Biochemist: Our target is the bulb-type lectin domain of At1g11300, a G-type lectin S-receptor-like serine/threonine-protein kinase from Arabidopsis thaliana.

Its sequence is: QERAFFSGKLNDSETIVSSFRTFRFGFFSPVNSTSRYAGIWYNSVSVQTVIWVANKDKPINDSSGVISVSQDGNLVVTDGQRRVLWSTNVSTQASANSTVAELLDSGNLVLKEASSDAYLWESF

The starting antibody Fv is: VH: QVQLQESGPGLVKPSQTLSLTCSFSGFSLSTPVLGVGWIRQPSGKGLEWLAHIFRRDEKLYNPSLKSRLTISKDTSKNQVSLKITSVTAADTAVYFCARVNLDGPGLDSWGQGTLVTVSS VL: DIQMTQSTSSLSASVGDRVTITCRASQSIFNSLNWYQQKPGKAVKLLIYWASKLQSGVPSRFSGSGSGTDYTLTISSLQQEDFATYFCQQQFNGRMTFGQGTKLEIK

Structure prediction before any mutation:
Amino acid sequence: QERAFFSGKLNDSETIVSSFRTFRFGFFSPVNSTSRYAGIWYNSVSVQTVIWVANKDKPINDSSGVISVSQDGNLVVTDGQRRVLWSTNVSTQASANSTVAELLDSGNLVLKEASSDAYLWESF
Amino acid sequence: QVQLQESGPGLVKPSQTLSLTCSFSGFSLSTPVLGVGWIRQPSGKGLEWLAHIFRRDEKLYNPSLKSRLTISKDTSKNQVSLKITSVTAADTAVYFCARVNLDGPGLDSWGQGTLVTVSS
Amino acid sequence: DIQMTQSTSSLSASVGDRVTITCRASQSIFNSLNWYQQKPGKAVKLLIYWASKLQSGVPSRFSGSGSGTDYTLTISSLQQEDFATYFCQQQFNGRMTFGQGTKLEIK
Repeated sequence: QERAFFSGKLNDSETIVSSFRTFRFGFFSPVNSTSRYAGIWYNSVSVQTVIWVANKDKPINDSSGVISVSQDGNLVVTDGQRRVLWSTNVSTQASANSTVAELLDSGNLVLKEASSDAYLWESF
Repeated sequence: QVQLQESGPGLVKPSQTLSLTCSFSGFSLSTPVLGVGWIRQPSGKGLEWLAHIFRRDEKLYNPSLKSRLTISKDTSKNQVSLKITSVTAADTAVYFCARVNLDGPGLDSWGQGTLVTVSS
Repeated sequence: DIQMTQSTSSLSASVGDRVTITCRASQSIFNSLNWYQQKPGKAVKLLIYWASKLQSGVPSRFSGSGSGTDYTLTISSLQQEDFATYFCQQQFNGRMTFGQGTKLEIK
């Protein structure tokens, strides 16, 4: 069963999908490219239509990328050498154990503590 | 048939709060991929997006105006409201509401617009 | 913030002409690009979404193309009812930014 949220990590082959399945978040390559970006796109549209990209300035050139909630509670994109290519960079007391990333039906990606309605960060 | 209609005060004095209401039919905000947005157009000028709102009370605002904008909804009445605080002559425009459709087409149905003039 | 530039503010053409209107984004928007038509006193109409998909009920003489930062709207054989102002609009980061518009006038 596909999920709209995660709290650990997503590797290059894994994605989350919004509850009504309009949007998907994970790694993708632009048309005619092998570069890998973490981003949000329309799930079932034949023309690749992307609505957000995390590591837009620092593509990954293989399938080694990981999207994860780091120990300080930030969402990060790392490559196969564990270099941080992109981070939410929020100052928070949240930890990885209490923080989830959720893809909303609006296409907004949010970072929140599991027990809270307040967002620590949002992609839009 | 999707229809949207704006209602507003017509004339507002500077420094006051502008309140607009969008009444719509043919769809519901209980549908999670549908929302309502507000767009304005000063006379002879281009379109400026203001805000939109969806079912889970997800709200997005134009960053340049965010401190002055509040969008809200009443799902049972099929209404969406926008407030703009501290208005000036620069807020004089035709205000449109439109359906936001996340399953593709963006702003796929628009109201006819309502003119708001900010004048003392 | 993503800026959308329509370099031509006004364009004159005759019925039957092929017309191309261009739109440039300040960064790549991955086909999150819509085109709208506005006539005085009328509700704005969506023509094209996802850069190239024709909205239902829009005549097939309208088409969209482009990728990355550069997008075009094409009218293959201009009709009398096509004289209007055309706006591009990006939707890439959850926000909406419109180009300033291109007014298509009768020659």

Where does it sit?

Structural biologist: Its light chain, LC, lies along the target's loop and strand from V45 to V53, while its heavy chain, HC, reaches F20, F23, S106 and F124. All structures here are computed, and every verdict on binding is predicted from the modeled interface, not measured. Antibody residues carry HC or LC, unprefixed residues are the target's, and numbering is sequential along each chain.

Biochemist: What comes of the first step, LC Q27W with LC K53R?

Structural biologist: The pair scores above the start and is carried forward. LC Q27 only grazes K56, whereas the tryptophan rests against both V53 and K56, its broad ring plausibly suiting valine and the lysine's hydrocarbon stem. LC R53 brushes S46, where the lysine had no lasting partner. This step alone cannot divide the credit.

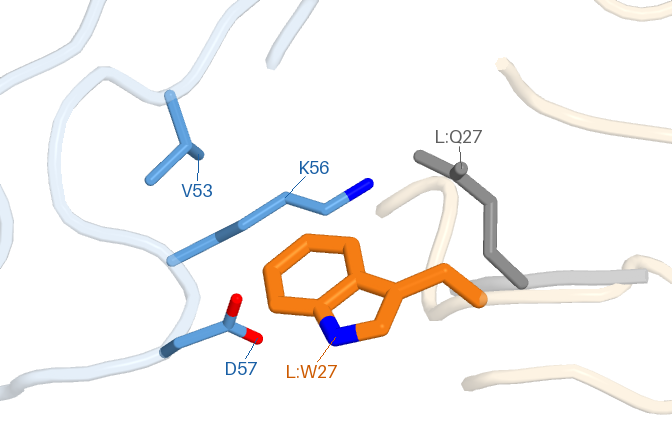
LC Q27W beside target V53, K56 and D57, with the old side chain gray, the new one orange and target residues blue. Here and below, any dashes link polar atoms that lie close in one sampled model; the text goes by what most predictions agree on, which may be fewer bonds.

Biochemist: What about HC P32F?

Structural biologist: It scores level with the best design so far and is not kept. Proline in this first HC loop already lies against F20. Phenylalanine keeps that contact and adds D105, while HC P105 meets Y42, but the added contact brings no predicted benefit.

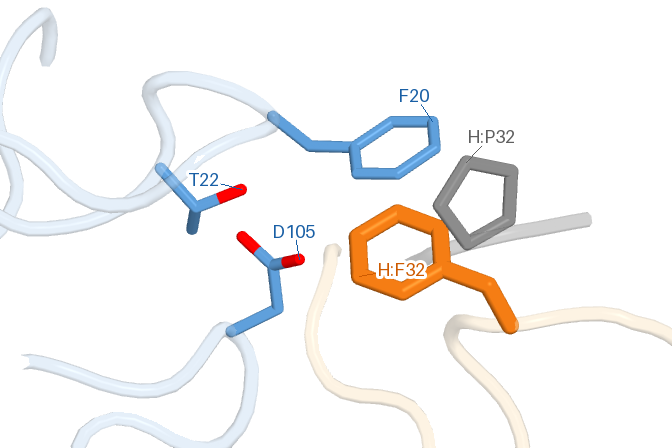
HC P32F near target F20, T22 and D105.

Biochemist: And HC V33L with LC F92Y?

Structural biologist: The prediction is essentially unchanged, so neither stays. Leucine settles against T22 and D105, where valine only skimmed T22. In the third LC loop, tyrosine covers V50, I51, W52 and V53 just as phenylalanine does, adding a hydrogen bond to the V53 backbone. Either ring seems to fit this strand.

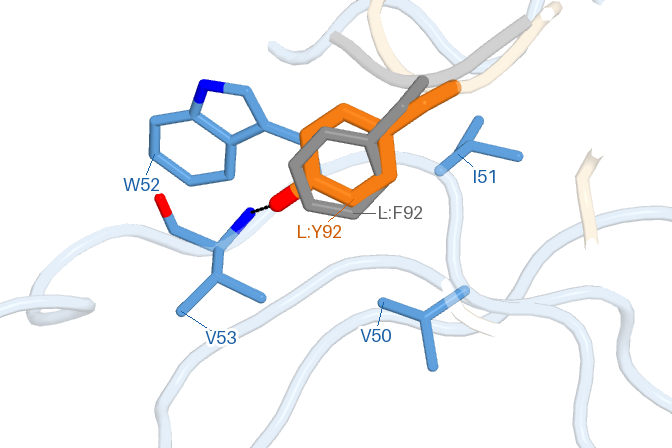
LC F92Y with target V50, I51, W52 and V53.

Biochemist: How does LC F30Y fare?

Structural biologist: It ties, and phenylalanine remains. Both rings contact P30, V50 and V53, and both residues pair their backbone with that of V50. Tyrosine gives up F28, while elsewhere HC R56 forms a salt bridge with E102 and LC R53 engages S46 and V47. Those changes may offset each other.

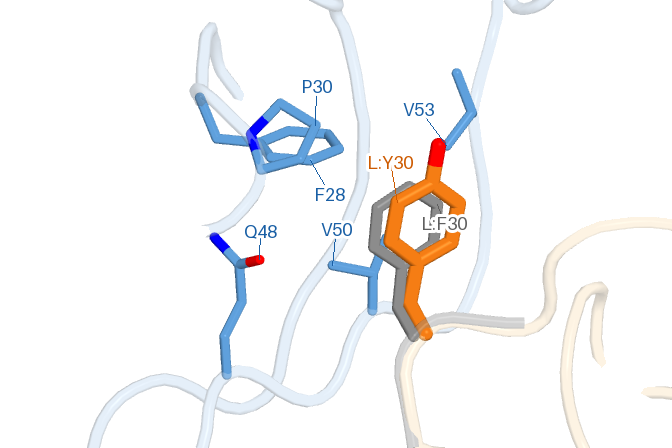
LC F30Y among target F28, P30, Q48, V50 and V53.

Biochemist: What happens with HC R56V and HC E58Y?

Structural biologist: That design is far less likely to bind, by the model, and is dropped. Beforehand, in the second HC loop, HC R56 has no stable partner and HC E58 only skirts L104, D105 and S106. Afterward the antibody cannot be placed reliably, so the contacts do not explain the loss.

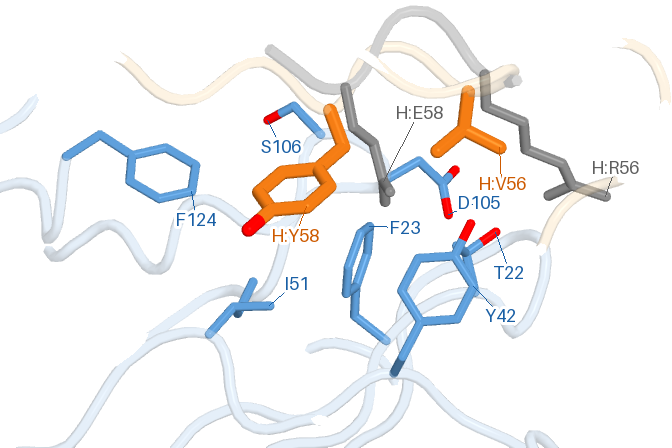
HC E58Y and HC R56V, with the old binder laid onto the new pose, near target T22, F23, Y42, I51, D105, S106 and F124.

Biochemist: And the reversal LC W27Q?

Structural biologist: It scores far below the best design so far. Glutamine removes the ring that lay on V53 and K56, and the pose becomes uncertain. Because LC R53 is still present, this isolates the tryptophan as important to the prediction, and it stays.

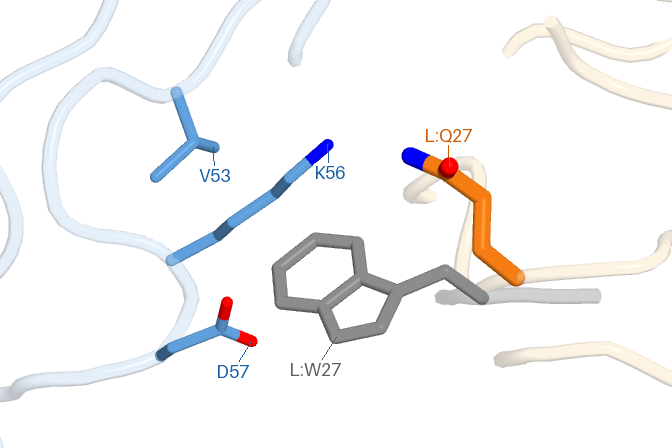
LC W27Q beside target V53, K56 and D57.

Biochemist: What does HC E58R with LC N93W do?

Structural biologist: The model makes binding much less likely, and both are discarded. LC N93 had paired backbone to backbone with I51, while HC E58 touched the target only lightly. No trustworthy pose emerges for the variant. Bulk beside the paired strand could be responsible, but so could the charge reversal.

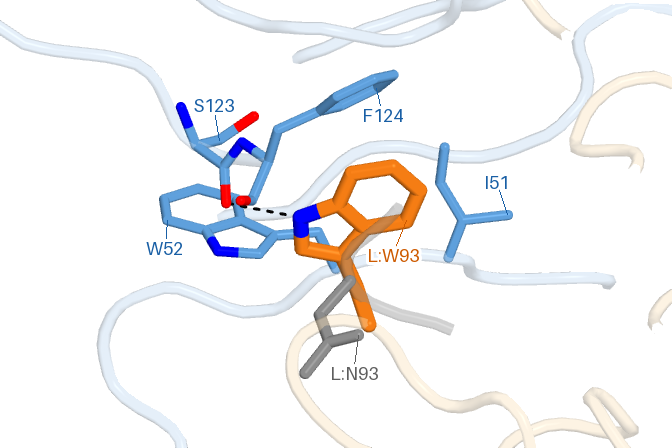
LC N93W near target I51, W52, S123 and F124.

Biochemist: How about HC E58K with HC D103N?

Structural biologist: This pair scores below the best design so far and is set aside. The lysine reaches the backbones of E122 and F124, and the asparagine trades a faint T22 contact for F23, Y42, I51 and S106. But the pose shifts, parting HC P32 from F20, HC L60 from F124 and LC N31 from V47. The new contacts apparently fail to repay those losses.

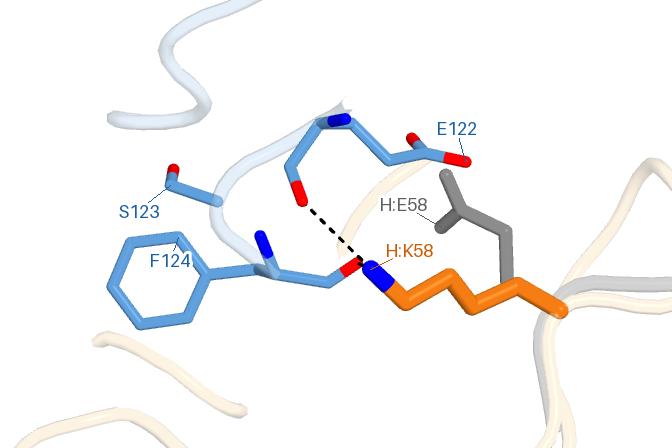
HC E58K, with the old binder laid onto the new pose, by target E122, S123 and F124.

Biochemist: And HC D103K alone?

Structural biologist: It is slightly more likely to bind, by the model, and is carried forward. Aspartate in this third HC loop just reaches T22, while the longer lysine brushes F20, T22 and Y42. No salt bridge appears, and such light contacts do not clearly explain the small gain.

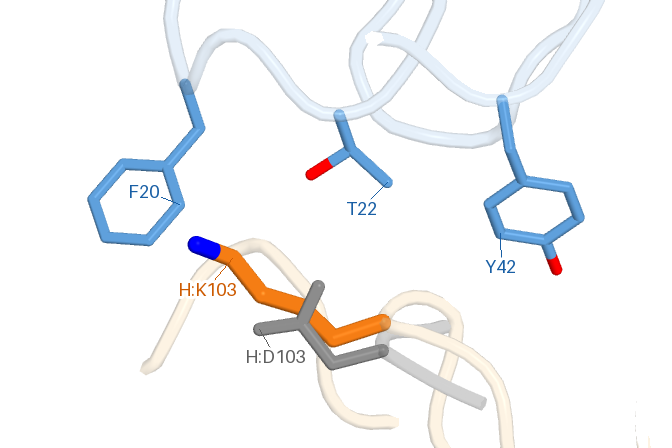
HC D103K near target F20, T22 and Y42.

Biochemist: What follows from HC V33I with HC L60Y?

Structural biologist: Together they score above the best design so far, and both are kept. Isoleucine, like valine, hardly meets T22. Tyrosine preserves leucine's packing against F124 and adds hydrogen bonds to S106 and N108. A ring tipped with a hydroxyl suits that mixed surface, making it the likelier contributor, though neither substitution is tested alone.

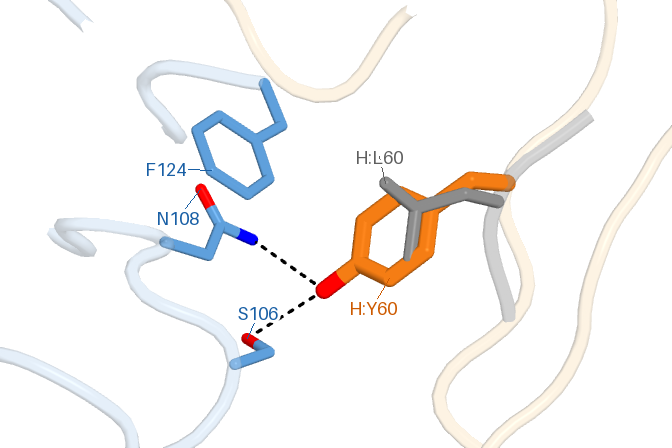
HC L60Y with target S106, N108 and F124.

Biochemist: What about HC L102Y and HC P105Y?

Structural biologist: Binding becomes less likely, by the model, so neither is retained. HC Y102 keeps leucine's contacts with F23, S106 and Y42 and adds D105. However, HC Y105 finds no steady partner where proline lay against Y42, and HC F54 leaves S106. The larger rings may fit this part of the site less neatly.

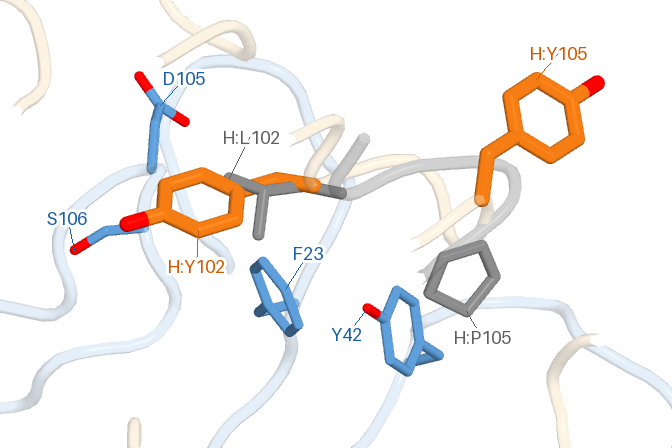
HC L102Y and HC P105Y near target F23, Y42, D105 and S106.

Biochemist: And LC N31G with LC Q91E?

Structural biologist: They score far below the best design so far and are rejected. LC N31 lay against V47 and hydrogen-bonded to the Q48 backbone, whereas glycine merely grazes T49. LC Q91 skimmed I51, and its replacement skims Y42. The bond from HC L102 to Y42 also goes, as does LC F30's contact with P30. A looser loop or a poorly accommodated charge could each contribute.

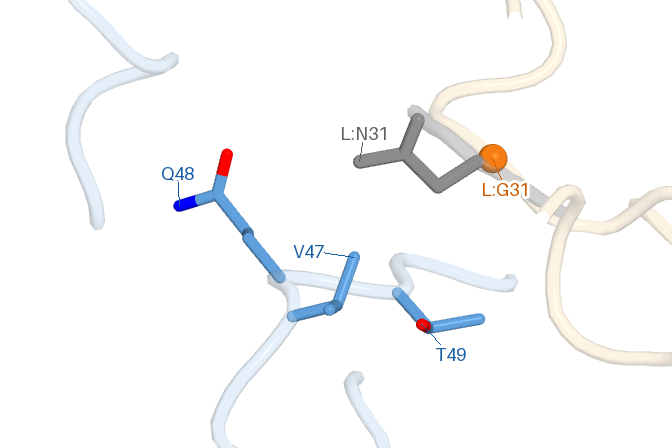
LC N31G beside target V47, Q48 and T49.

Biochemist: Where does HC E58H with LC N93G land?

Structural biologist: Far below the best design so far, which stands. Histidine loses glutamate's hydrogen bond to S106 and only brushes L104 and Y119. Glycine retains the backbone bond to I51, yet contacts slip elsewhere: HC Y60 with N108, HC P105 with Y42, and LC F30 with V53. Added flexibility is one possible cause.

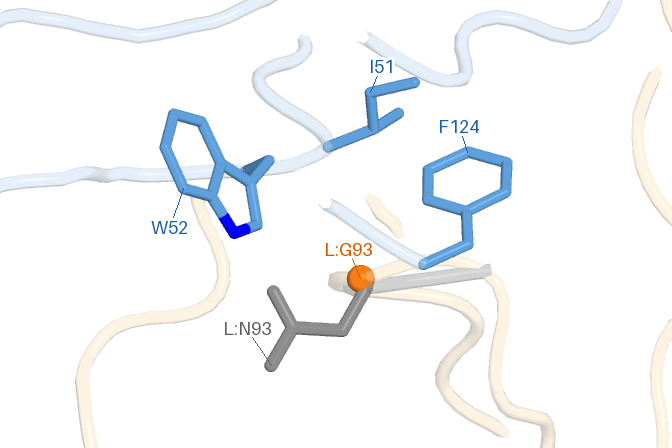
LC N93G near target I51, W52 and F124.

Biochemist: How do HC P32S and HC E58D fare?

Structural biologist: The variant is less likely to bind, by the model, and is not adopted. Serine holds on to F20 and gains a hydrogen bond to D105. The shorter aspartate loses the bond to S106, however, and HC L102 loses its backbone bond to Y42. Those losses may outweigh the gain.

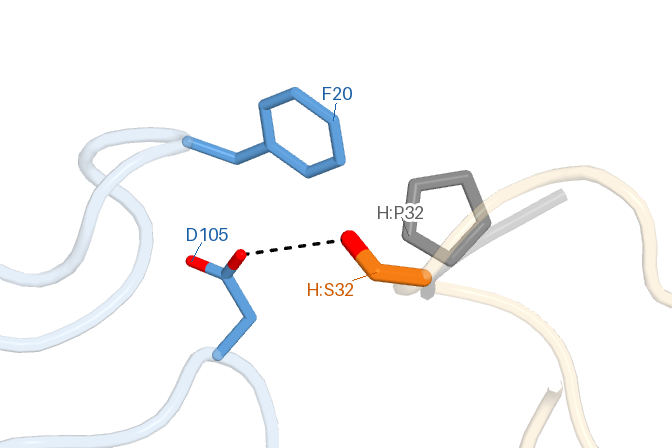
HC P32S beside target F20 and D105.

Biochemist: What of HC P105W with LC W27T?

Structural biologist: This step scores far below the best design so far and is abandoned. Where proline lay on Y42, HC W105 reaches F23, S106 and F124, and LC T27 hydrogen-bonds to K56 instead of packing against it. The antibody shifts, and LC F30 loses P30 and V50, backbone pairing included. The new HC contacts seem a poor exchange for that LC footing.

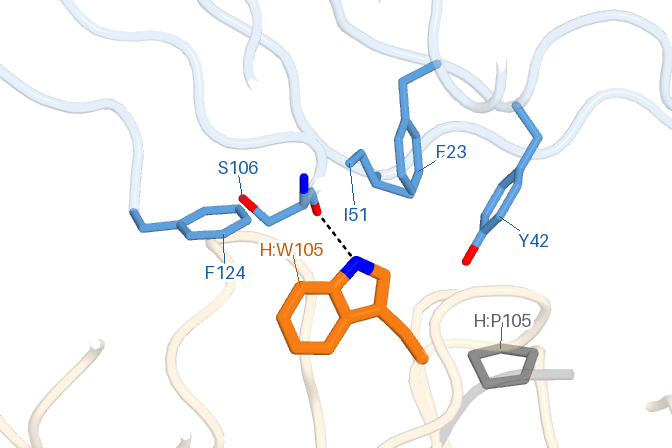
HC P105W, with the old binder laid onto the new pose, among target F23, Y42, I51, S106 and F124.

Biochemist: And LC F92L with LC N93V?

Structural biologist: By the model, that design is far less likely to bind, so both originals stay. Phenylalanine spanned V50 through V53, but leucine meets I51 and F124. Valine lies against S106 in place of the backbone pairing with I51, and LC S32 loses its bond to V50. This suggests the loop has slipped off the target strand.

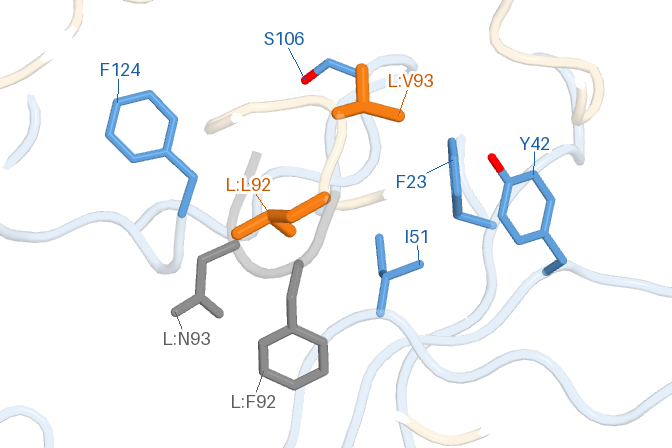
LC F92L and LC N93V, with the old binder laid onto the new pose, near target F23, Y42, I51, S106 and F124.

Biochemist: What does HC E58Y do by itself?

Structural biologist: It scores about the same and is not kept. Tyrosine swaps the S106 hydrogen bond for packing against L104, with mixed gains and losses nearby. Glutamate therefore looks replaceable here, which cautions against blaming this position alone for the earlier paired losses.

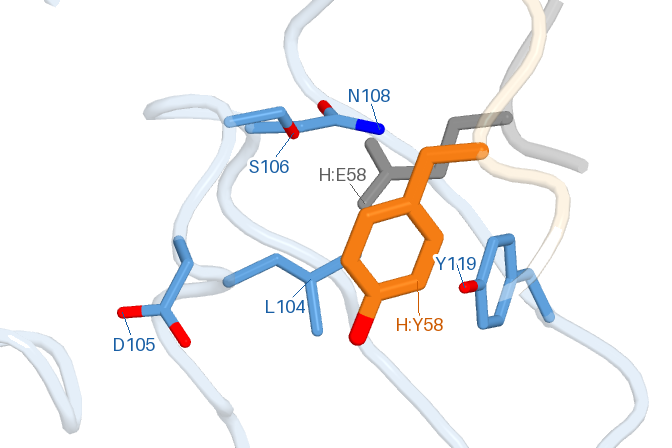
HC E58Y with target L104, D105, S106, N108 and Y119.

Biochemist: And HC L102H with LC N31H?

Structural biologist: They score below the best design so far and are left out. Both histidines preserve their predecessors' contacts, HC H102 with F23, S106 and Y42, and LC H31 with V47 and Q48. HC H102 even adds a hydrogen bond to Y42, so the contacts leave this decline unexplained.

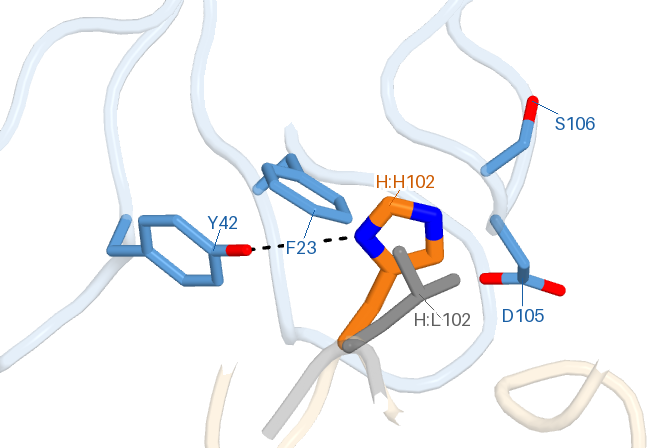
HC L102H near target F23, Y42, D105 and S106.

Biochemist: Which design is best overall?

Structural biologist: The one combining LC Q27W, LC K53R, HC D103K, HC V33I and HC L60Y. It scores far above the start, with a confidently predicted interface.

Its sequence is: VH: QVQLQESGPGLVKPSQTLSLTCSFSGFSLSTPILGVGWIRQPSGKGLEWLAHIFRRDEKYYNPSLKSRLTISKDTSKNQVSLKITSVTAADTAVYFCARVNLKGPGLDSWGQGTLVTVSS VL: DIQMTQSTSSLSASVGDRVTITCRASWSIFNSLNWYQQKPGKAVKLLIYWASRLQSGVPSRFSGSGSGTDYTLTISSLQQEDFATYFCQQQFNGRMTFGQGTKLEIK

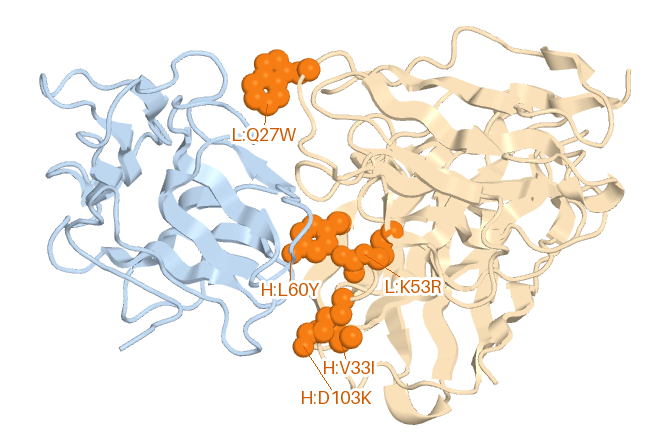
The whole final complex, with the target pale blue, the binder pale orange and side chains that differ from the start as orange spheres.

Biochemist: So what does this target want from a binder?

Structural biologist: The predictions favor aromatic LC side chains along its hydrophobic strand and flanks: LC W27 against K56, LC F30 over F28, P30, V50 and V53, and LC F92 across V50 to V53. Tyrosine appears tolerated at the latter two. LC W50, never varied, covers Y42, V45 and T49. Hydrogen bonds to the target backbone from LC F30, LC N31, LC S32 and LC N93 appear to keep those rings aligned.

On the other chain, they favor HC Y60, which combines packing on F124 with hydrogen bonds to S106 and N108, plus the moderately sized, nonpolar HC L102 and HC P105 against F23 and Y42. HC K103 is slightly preferred to aspartate.

They disfavor removing LC W27. With less certainty, because those substitutions come in pairs, they also disfavor glycine in the contacting LC loops, replacing LC N93, losing the LC F92 ring, and large rings in place of HC P105. New contacts gained by shifting the antibody off its established ones bring no predicted advantage.